A proline sits on a loop of the target just ahead of a strand, with its nonpolar ring available to a binder. The target is NrdI, the class Ib ribonucleoside-diphosphate reductase assembly flavoprotein from Bacillota, and the binder is a nanobody. Structures and binding changes here are all computed, with outcomes judged by a prediction model's interface score rather than by experiment.

Target sequence: MIKRRDENMLVVFYSETGNVATFVEKTGLETFEVVTGDETIDQPFVVVTPTTGDGEAPYELTLFLDEHKDYIRGVAASGDLAWGDSYGAAARVIAEEYDVPVIHVFELEGTDEDVTTFVDAVKAL

Starting nanobody: QVQLQESGGGLVQAGGSLRLSCAASGSISSVFILTWYRQAPGKQREWVATMISNGPKFYASSVEGRFTLSRDNAKNTVYLQMNSLKPEDTAVYYCNLATEGGNYWGQGTQVTVSS

In silico complex, binder last:
């Protein structure tokens, strides 16, 4: 499919502590927040998720994604480096479950470089 | 217009290595996402690894530590070095290139790992 100037990739996110919300706001892209998981959309998106203490994605987000499998194009995750092996693991979980690429992993609210890298990846999608 | 060609597949014994190539013909923008997927007969396609342009590389948990992405800019080619191969790595491997100009797929290359 050829992308048109007016078609933008939506950034779907879930935020528990505000880190992901802060990150996606810095991107300047159109965003959509998942709160309950029963929300619906009808366009392609990338997802940005926090990583829970168990290295999993939030339950509400997984409910949403299960109902929108055909729209998912990529995943990024926020994590805390203090979590070691679970850092950013939610991105891999989503990528493996829904057969989409991990496009970024960042710490907490992300740096300016994280934002630039993520936005560049989204533009390629 | 970009065309992708995978190569480097074949038959190898468990514990062996292969290097897959994904060669692009045509002009590629400096911003791209190149992703390797694999699909075994009768199974769902599986994400394997992703390279962001000059940025980070990510790997599925089943291949991390064994597979390595690299790039040769002069040849417009990305490589997937696959070490310590296991029978469960047997699949057709596909590369996907996403750019602002389009989303492109190769035809796939067969990798068969015998025990």
């Amino acid at each position: 499919m050829i992308k048109r100037r007016d078609e933008n990739m939506l950034v779907v996110f879930y935020s528990e502590t505000g880190n992901v919300a802060t990150f996606v706001e810095k991107t300047g892209l159109e965003t959509f927040e998942v709160v309950t998981g029963d929300e619906t959309i009808d366009q392609p998106f990338v997802v940005v998720t926090p990583t829970t203490g168990d290295g999993e994605a939030p339950y509400e987000l997984t409910l949403f994604l299960d109902e929108h499998k055909d729209y998912i194009r990529g995943v990024a995750a926020s994590g805390d480096l203090a979590w070691g092996d679970s850092y950013g693991a939610a991105a891999r979980v989503i990528a493996e479950e829904y057969d989409v690429p991990v496009i970024h992993v960042f710490e907490l609210e992300g740096t300016d470089e994280d934002v630039t890298t993520f936005v560049d990846a989204v533009k390629a999608l | 217009q970009v065309q992708l060609q995978e190569s480097g597949g074949g038959l190898v014994q468990a514990g062996g290595s292969l290097r897959l190539s994904c060669a692009a013909s045509g002009s590629i923008s400096s911003v791209f996402i190149l992703t390797w997927y694999r699909q075994a007969p009768g199974k769902q396609r599986e994400w394997v690894a992703t390279m962001i342009s000059n940025g980070p590389k990510f790997y599925a948990s089943s291949v991390e530590g064994r597979f390595t992405l690299s790039r040769d800019n002069a040849k417009n080619t990305v490589y997937l070095q696959m070490n310590s191969l296991k029978p469960e790595d047997t699949a057709v491997y596909y590369c996907n290139l996403a750019t602002e100009g389009g989303n492109y797929w190769g035809q796939g290359t067969q990798v068969t790992v015998s025990s």

Numbering is sequential along each chain and follows no antibody scheme. The proline is the target's P101. In the starting model, the binder's framework covers the loop around it and the preceding helix, CDR2 lies along target residues 101–105, and CDR1 and CDR3 meet the C-terminal helix. Each candidate is compared with the working design, the best so far.

## Candidate 1: A98F

A98F, in CDR3, is predicted to bind worse and is dropped. The alanine only grazes the target's A124, while phenylalanine presses against D120, A121 and A124. The binder moves, and its V31 and I33 lose their contacts with those same residues, although I33 and I52 find new ones along the strand. The ring appears to displace CDR1 from the helix.

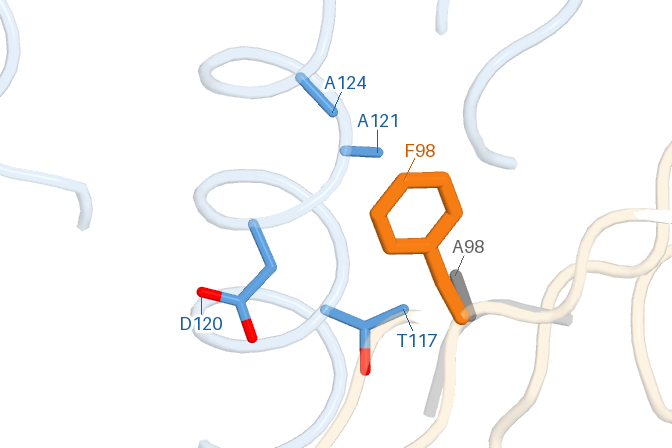
A98F near target T117, D120, A121 and A124, with the old binder laid onto the new pose, the old side chain gray, the new one orange and the target's residues blue. Each close-up shows one of several predicted models, with close polar atoms joined by dashes; only those that persist from model to model count as bonds in the text.

## Candidate 2: T50I

T50I is far inferior by the score. The threonine, in CDR2, rests against the target's P101, and with isoleucine the model cannot place the binder reliably. A greasier side chain might seem to suit a proline ring, but there may be no room for it.

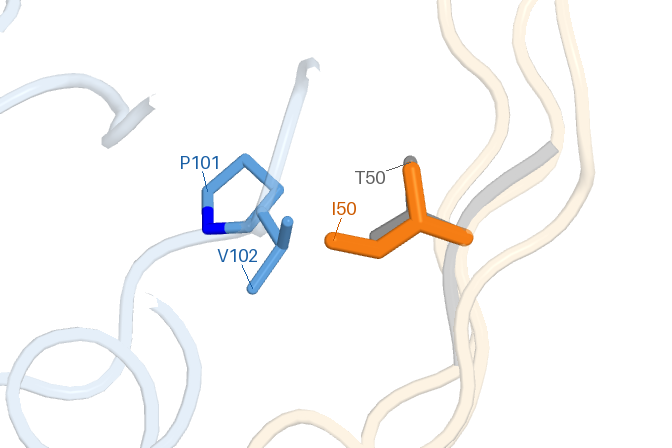
T50I beside target P101 and V102, with the variant laid onto the earlier design's pose.

## Candidate 3: T50A

T50A is predicted to bind much worse. Alanine shortens the side chain that meets the target's P101, and the placement again becomes uncertain. With both a larger and a smaller residue losing, threonine's particular shape or its hydroxyl probably matters, so it stays.

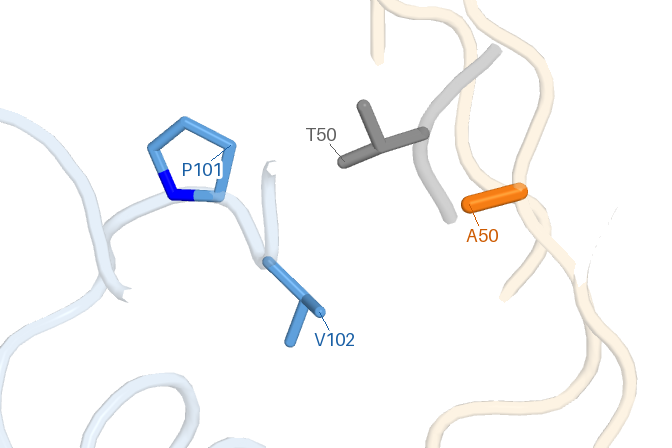
T50A beside target P101 and V102.

## Candidate 4: I52V/F58L

The CDR2 pair I52V/F58L is greatly inferior by the score. Beforehand, I52 contacts the target's I103 and A121, and F58 spans V102, I103, H104 and V105. Trimming both leaves no dependable model of the complex. Leucine lacks the flat face that suits lying along a strand, but this candidate cannot separate the mutations.

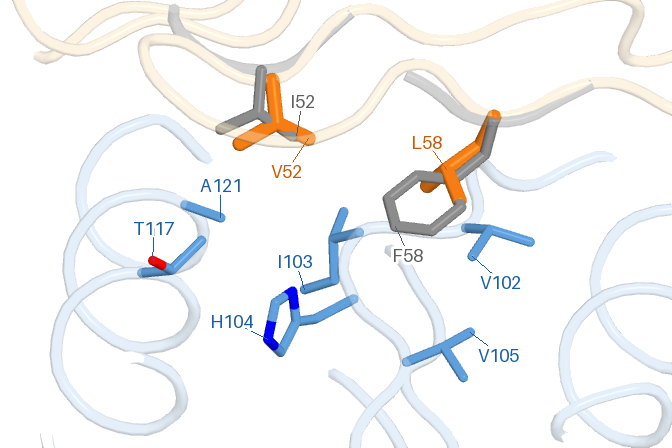
I52V/F58L near target V102–V105, T117 and A121, with the variant laid onto the earlier design's pose.

## Candidate 5: I52V/A98S

I52V/A98S is predicted to bind far better and becomes the working design. V52 keeps the contact with the target's I103 and gives up A121. Where alanine only brushed the target's A124, S98 hydrogen-bonds to its backbone. A small hydroxyl suits the end of a helix, where carbonyls lack partners, though neither mutation can be credited alone. Since valine is tolerated here, F58L looks the likelier problem in candidate 4.

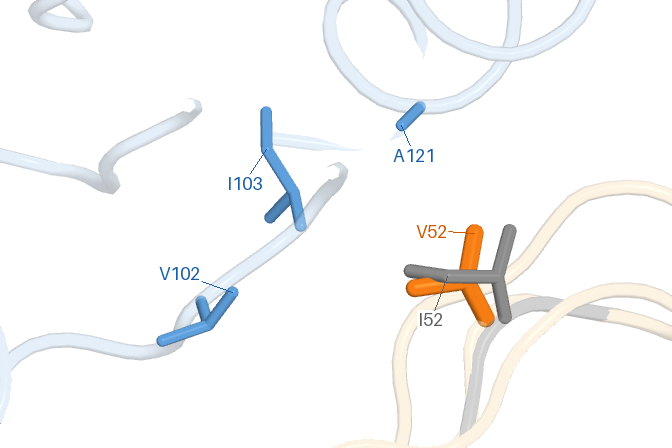
I52V beside target V102, I103 and A121.

## Candidate 6: T50I/E100Y

By the score, T50I/E100Y is far inferior to the new working design. It alters the binder's contact with target P101 and replaces the CDR3 glutamate lying against target K123, removing a complementary charge. No convincing complex emerges. T50I already did comparable damage alone, so little is learned about the tyrosine.

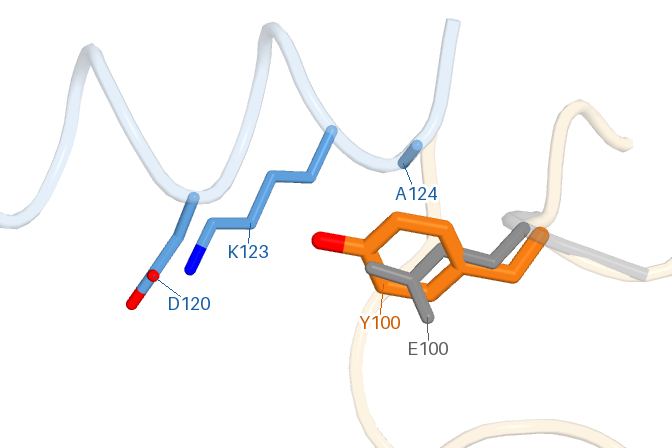
E100Y near target D120, K123 and A124, with the variant laid onto the earlier design's pose.

## Candidate 7: F32D/V52L

F32D/V52L is predicted to bind much worse. F32, in CDR1, skims the target's A124, while the aspartate makes no consistent contact. L52 still meets the target's I103, but the binder shifts, separating its I33 from A124, R45 from D99 and T50 from P101. Leucine's different branching may push CDR2 away, or the aspartate may unsettle CDR1.

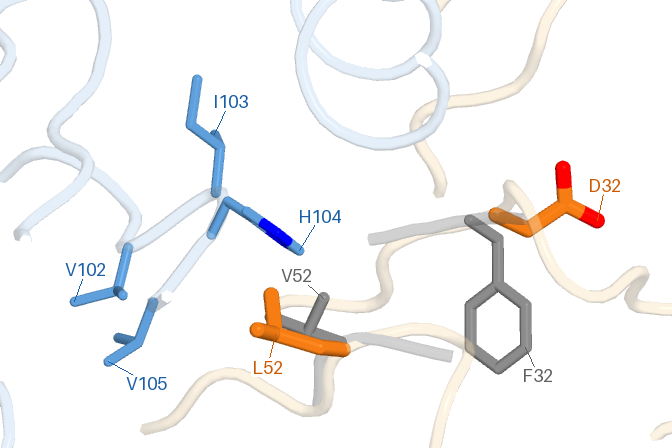
F32D/V52L near target V102–V105, with the old binder laid onto the new pose.

## Candidate 8: F32D/V52F

F32D/V52F is also far inferior by the score. With an aromatic ring replacing the valine against target I103, and the light F32 contact with target A124 again disturbed, the model finds no trustworthy arrangement. Crowding at position 52 is plausible, but F32D could account for both this loss and the previous one.

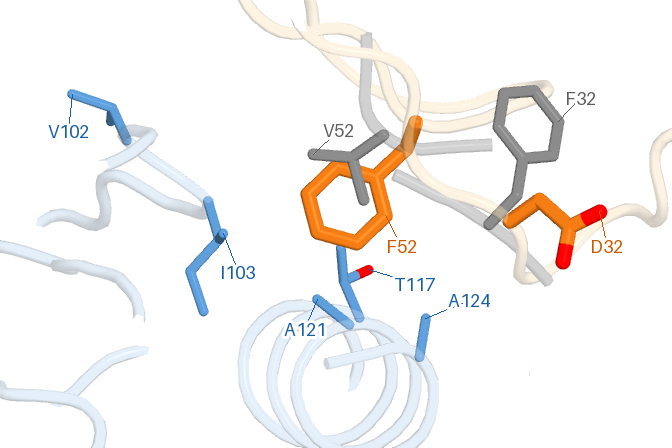
F32D/V52F near target V102, I103, T117, A121 and A124, with the variant laid onto the earlier design's pose.

## Candidate 9: F58G/T99V

For F58G/T99V, predicted binding is much worse. The binder docks differently. G58 makes a backbone hydrogen bond with the target's V102 in place of the ring's broad coverage of the strand. In CDR3, T99's backbone bond to target A124 gives way to a faint contact between V99 and target L81. Either mutation could drive the move, although glycine removes far more packing surface.

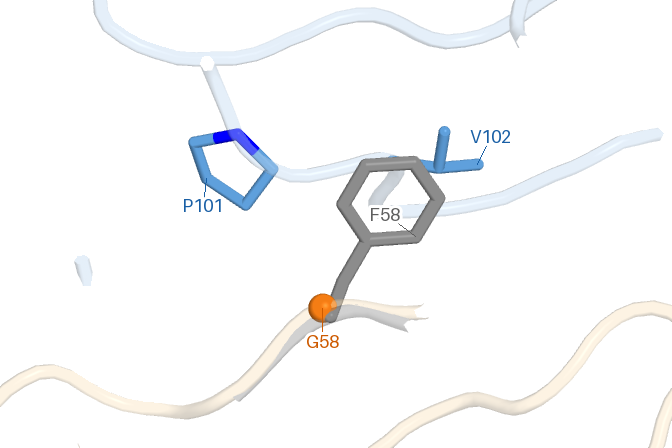
F58G beside target P101 and V102, with the old binder laid onto the new pose.

## Candidate 10: T50L/Y59R

T50L/Y59R, both in CDR2, is greatly inferior by the score. Leucine replaces the threonine against target P101, and arginine replaces a tyrosine that lightly touches target R92. The resulting model is too uncertain to read. Another poor fit at position 50 is plausible, as is repulsion between the arginines.

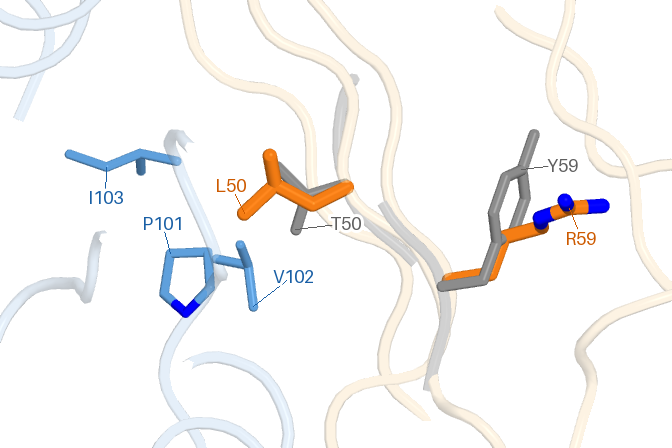
T50L/Y59R near target P101, V102 and I103, with the variant laid onto the earlier design's pose.

## Candidate 11: V31S/S98V

V31S/S98V is predicted to bind far worse, and the model cannot settle on a placement. Serine shrinks the CDR1 side chain lying against target D120, while valine removes the hydroxyl able to bond with the backbone of target A124. Together with A98F, this suggests that position 98 prefers a small residue, though V31S may contribute.

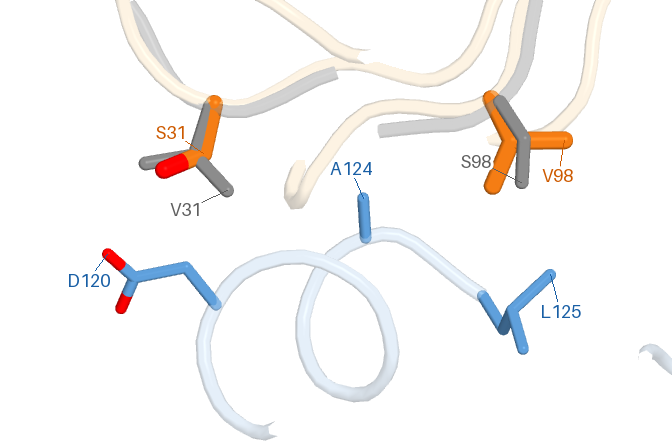
V31S/S98V near target D120, A124 and L125.

## Candidate 12: V31I/T35I

The CDR1 pair V31I/T35I is far inferior by the score. The binder takes a different orientation, with position 31 moving from the target's D120 to R92, and position 35 from a marginal contact with P101 to equally marginal ones with V102, I103 and H104. The added bulk may not fit the original arrangement, but which isoleucine matters is unresolved.

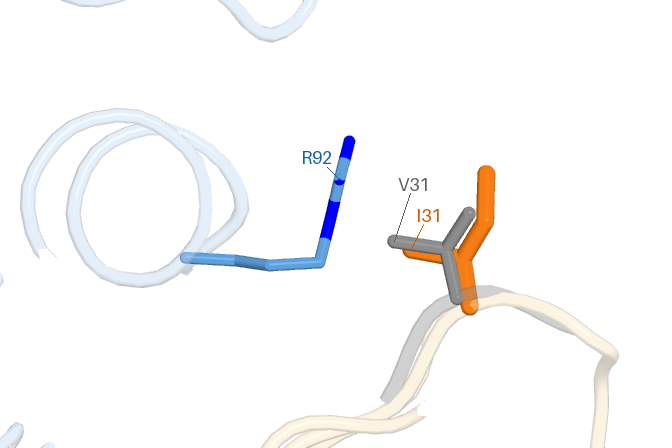
V31I beside target R92, with the old binder laid onto the new pose.

## Candidate 13: G55I/G102Q

G55I/G102Q is superior by the score, and both mutations join the working design. Neither glycine has a consistent target contact. Nor does I55 in CDR2, while Q102 in CDR3 just reaches the target's A124.

The larger changes lie elsewhere. The binder's G101 gains a backbone hydrogen bond with target K123, and its S98 settles against target L125. At target D99, the binder's W47 gains contact while Y37 and R45 lose theirs, including the R45 salt bridge. Replacing flexible glycines may steady the loops, an indirect effect that cannot be assigned to either mutation.

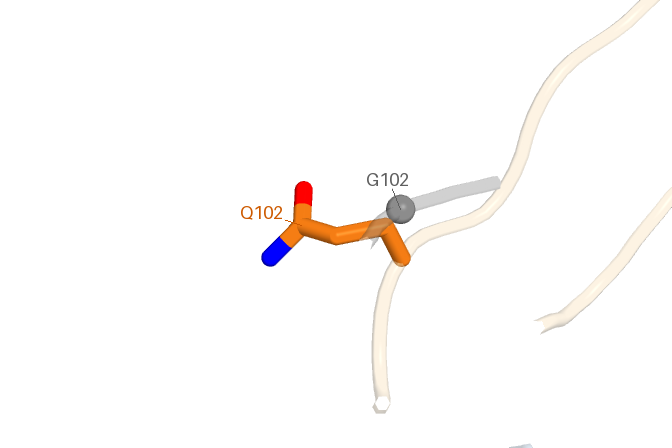
G102Q, with no target residue close enough to be drawn.

## Candidate 14: F32K/F58L

F32K/F58L is predicted to bind much worse and yields no reliable complex. Lysine puts a charge where F32 grazed the target's A124, and leucine replaces the ring covering target V102–V105. F58L has now lost with two different partners, which strengthens the case for phenylalanine without isolating it.

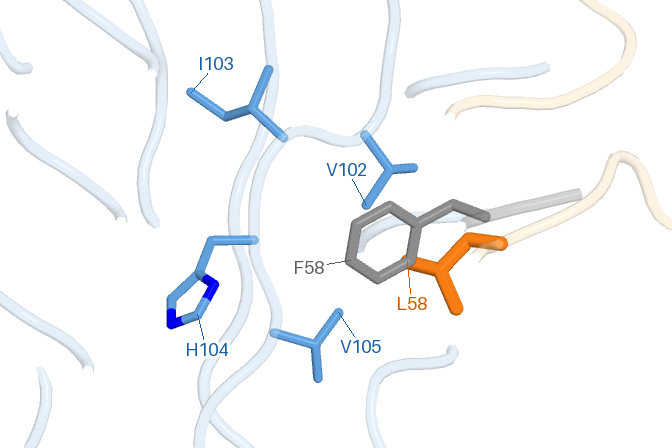
F58L beside target V102, I103, H104 and V105.

## Candidate 15: P56N

P56N is predicted to bind better and is carried forward. In the working design this CDR2 proline no longer holds a regular contact, whereas asparagine lightly touches the target's H104 and T117. A polar amide suits those neighbors, and removing proline may let the loop relax, but such faint contacts do not fully explain the gain.

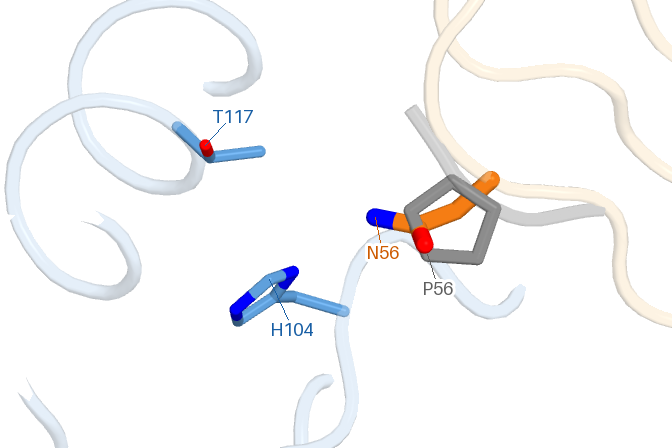
P56N beside target H104 and T117.

## Candidate 16: F58S/G101R

F58S/G101R is far inferior by the score, with no credible docking. Serine cannot cover target V102–V105 as the ring does. The binder's G101 makes backbone hydrogen bonds with target K123 and A124, and arginine there could restrict the backbone while bringing positive charge near the lysine. Either change might be enough.

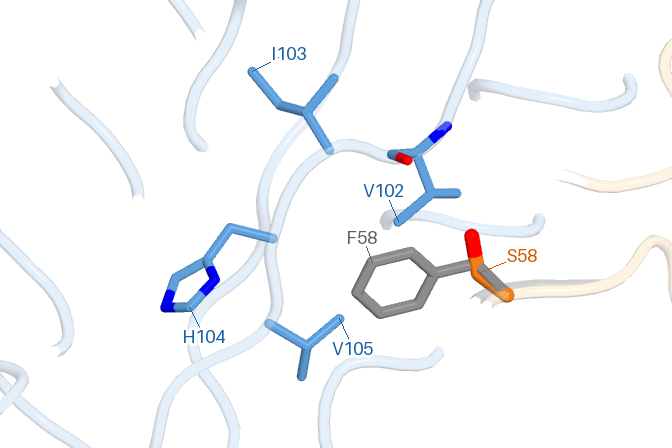
F58S beside target V102–V105, with the variant laid onto the earlier design's pose.

## Candidate 17: V31F/I33V

V31F/I33V is about level by the score, and the working design stands. F31 lies against the target's D120 as valine did. V33 keeps the target's A121 and L125 but loses A124. This part of CDR1 seems to accept some variation in nonpolar size, unless the two effects cancel. Room for phenylalanine also hints that T35I was the trouble in candidate 12.

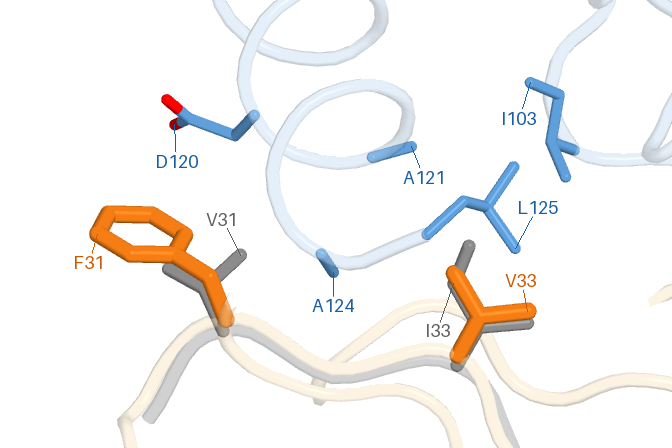
V31F/I33V near target I103, D120, A121, A124 and L125.

## Candidate 18: F32L/T35D

F32L/T35D is predicted to bind far worse and is not kept. L32 brushes the target's A124 just as phenylalanine did, and D35 sits more closely against target P101 than threonine. The contacts alone do not explain the loss. A carboxylate against a nonpolar ring may shed water without gaining a partner, or F32 may support the shape of CDR1.

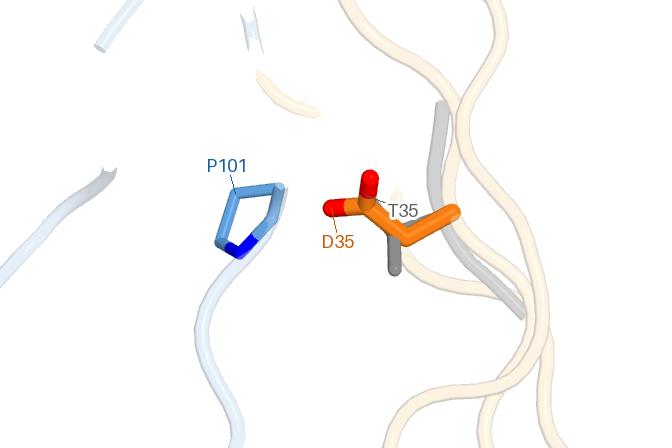
T35D beside target P101.

## The resulting design

The best design overall is candidate 15, carrying I52V/G55I/P56N/A98S/G102Q. It is predicted to bind far better than the starting nanobody, and its interface is modelled with confidence.

Final sequence: QVQLQESGGGLVQAGGSLRLSCAASGSISSVFILTWYRQAPGKQREWVATMVSNINKFYASSVEGRFTLSRDNAKNTVYLQMNSLKPEDTAVYYCNLSTEGQNYWGQGTQVTVSS

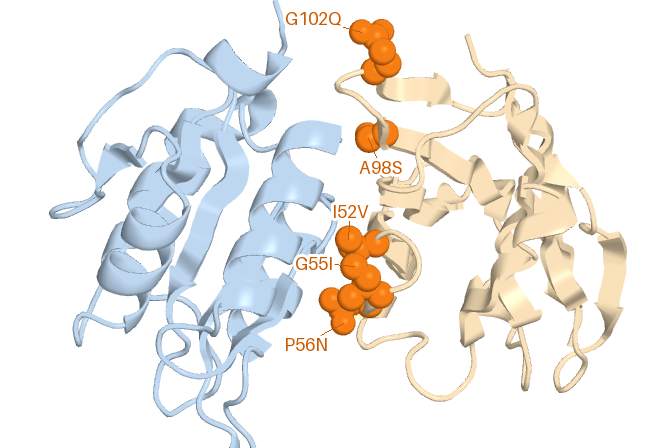
The whole final complex, with the target pale blue, the binder pale orange and the side chains that differ from the start as orange spheres.

## What the target wants

The predictions favor broad aromatic coverage of the target's loop and strand. The binder's W47 spans target A95, E96 and D99–V102, and its F58 covers V102–V105. Between them, threonine at 50 fits target P101, and a compact valine at 52 meets I103. At the edge, I55 now rests on target T117, and asparagine is preferred to proline at 56.

On the target's C-terminal helix, the models favor nonpolar side chains at binder positions 31 and 33 and a small residue at 98, where serine lies against target L125. The backbone of binder T99 and G101 supplies hydrogen bonds to the helix end at A124 and K123. Across the site, binder Y59 and S61 hydrogen-bond to target R92 and E96, and binder E64 forms a salt bridge with R92. These contacts, like those of W47, are never tested by a lone mutation.

The clearest things to avoid, by these predictions, are replacing T50 and putting a bulky ring at 98. Paired mutations also argue, less directly, against shrinking F58, using leucine or phenylalanine at 52, and replacing F32, T35 or the binder's G101.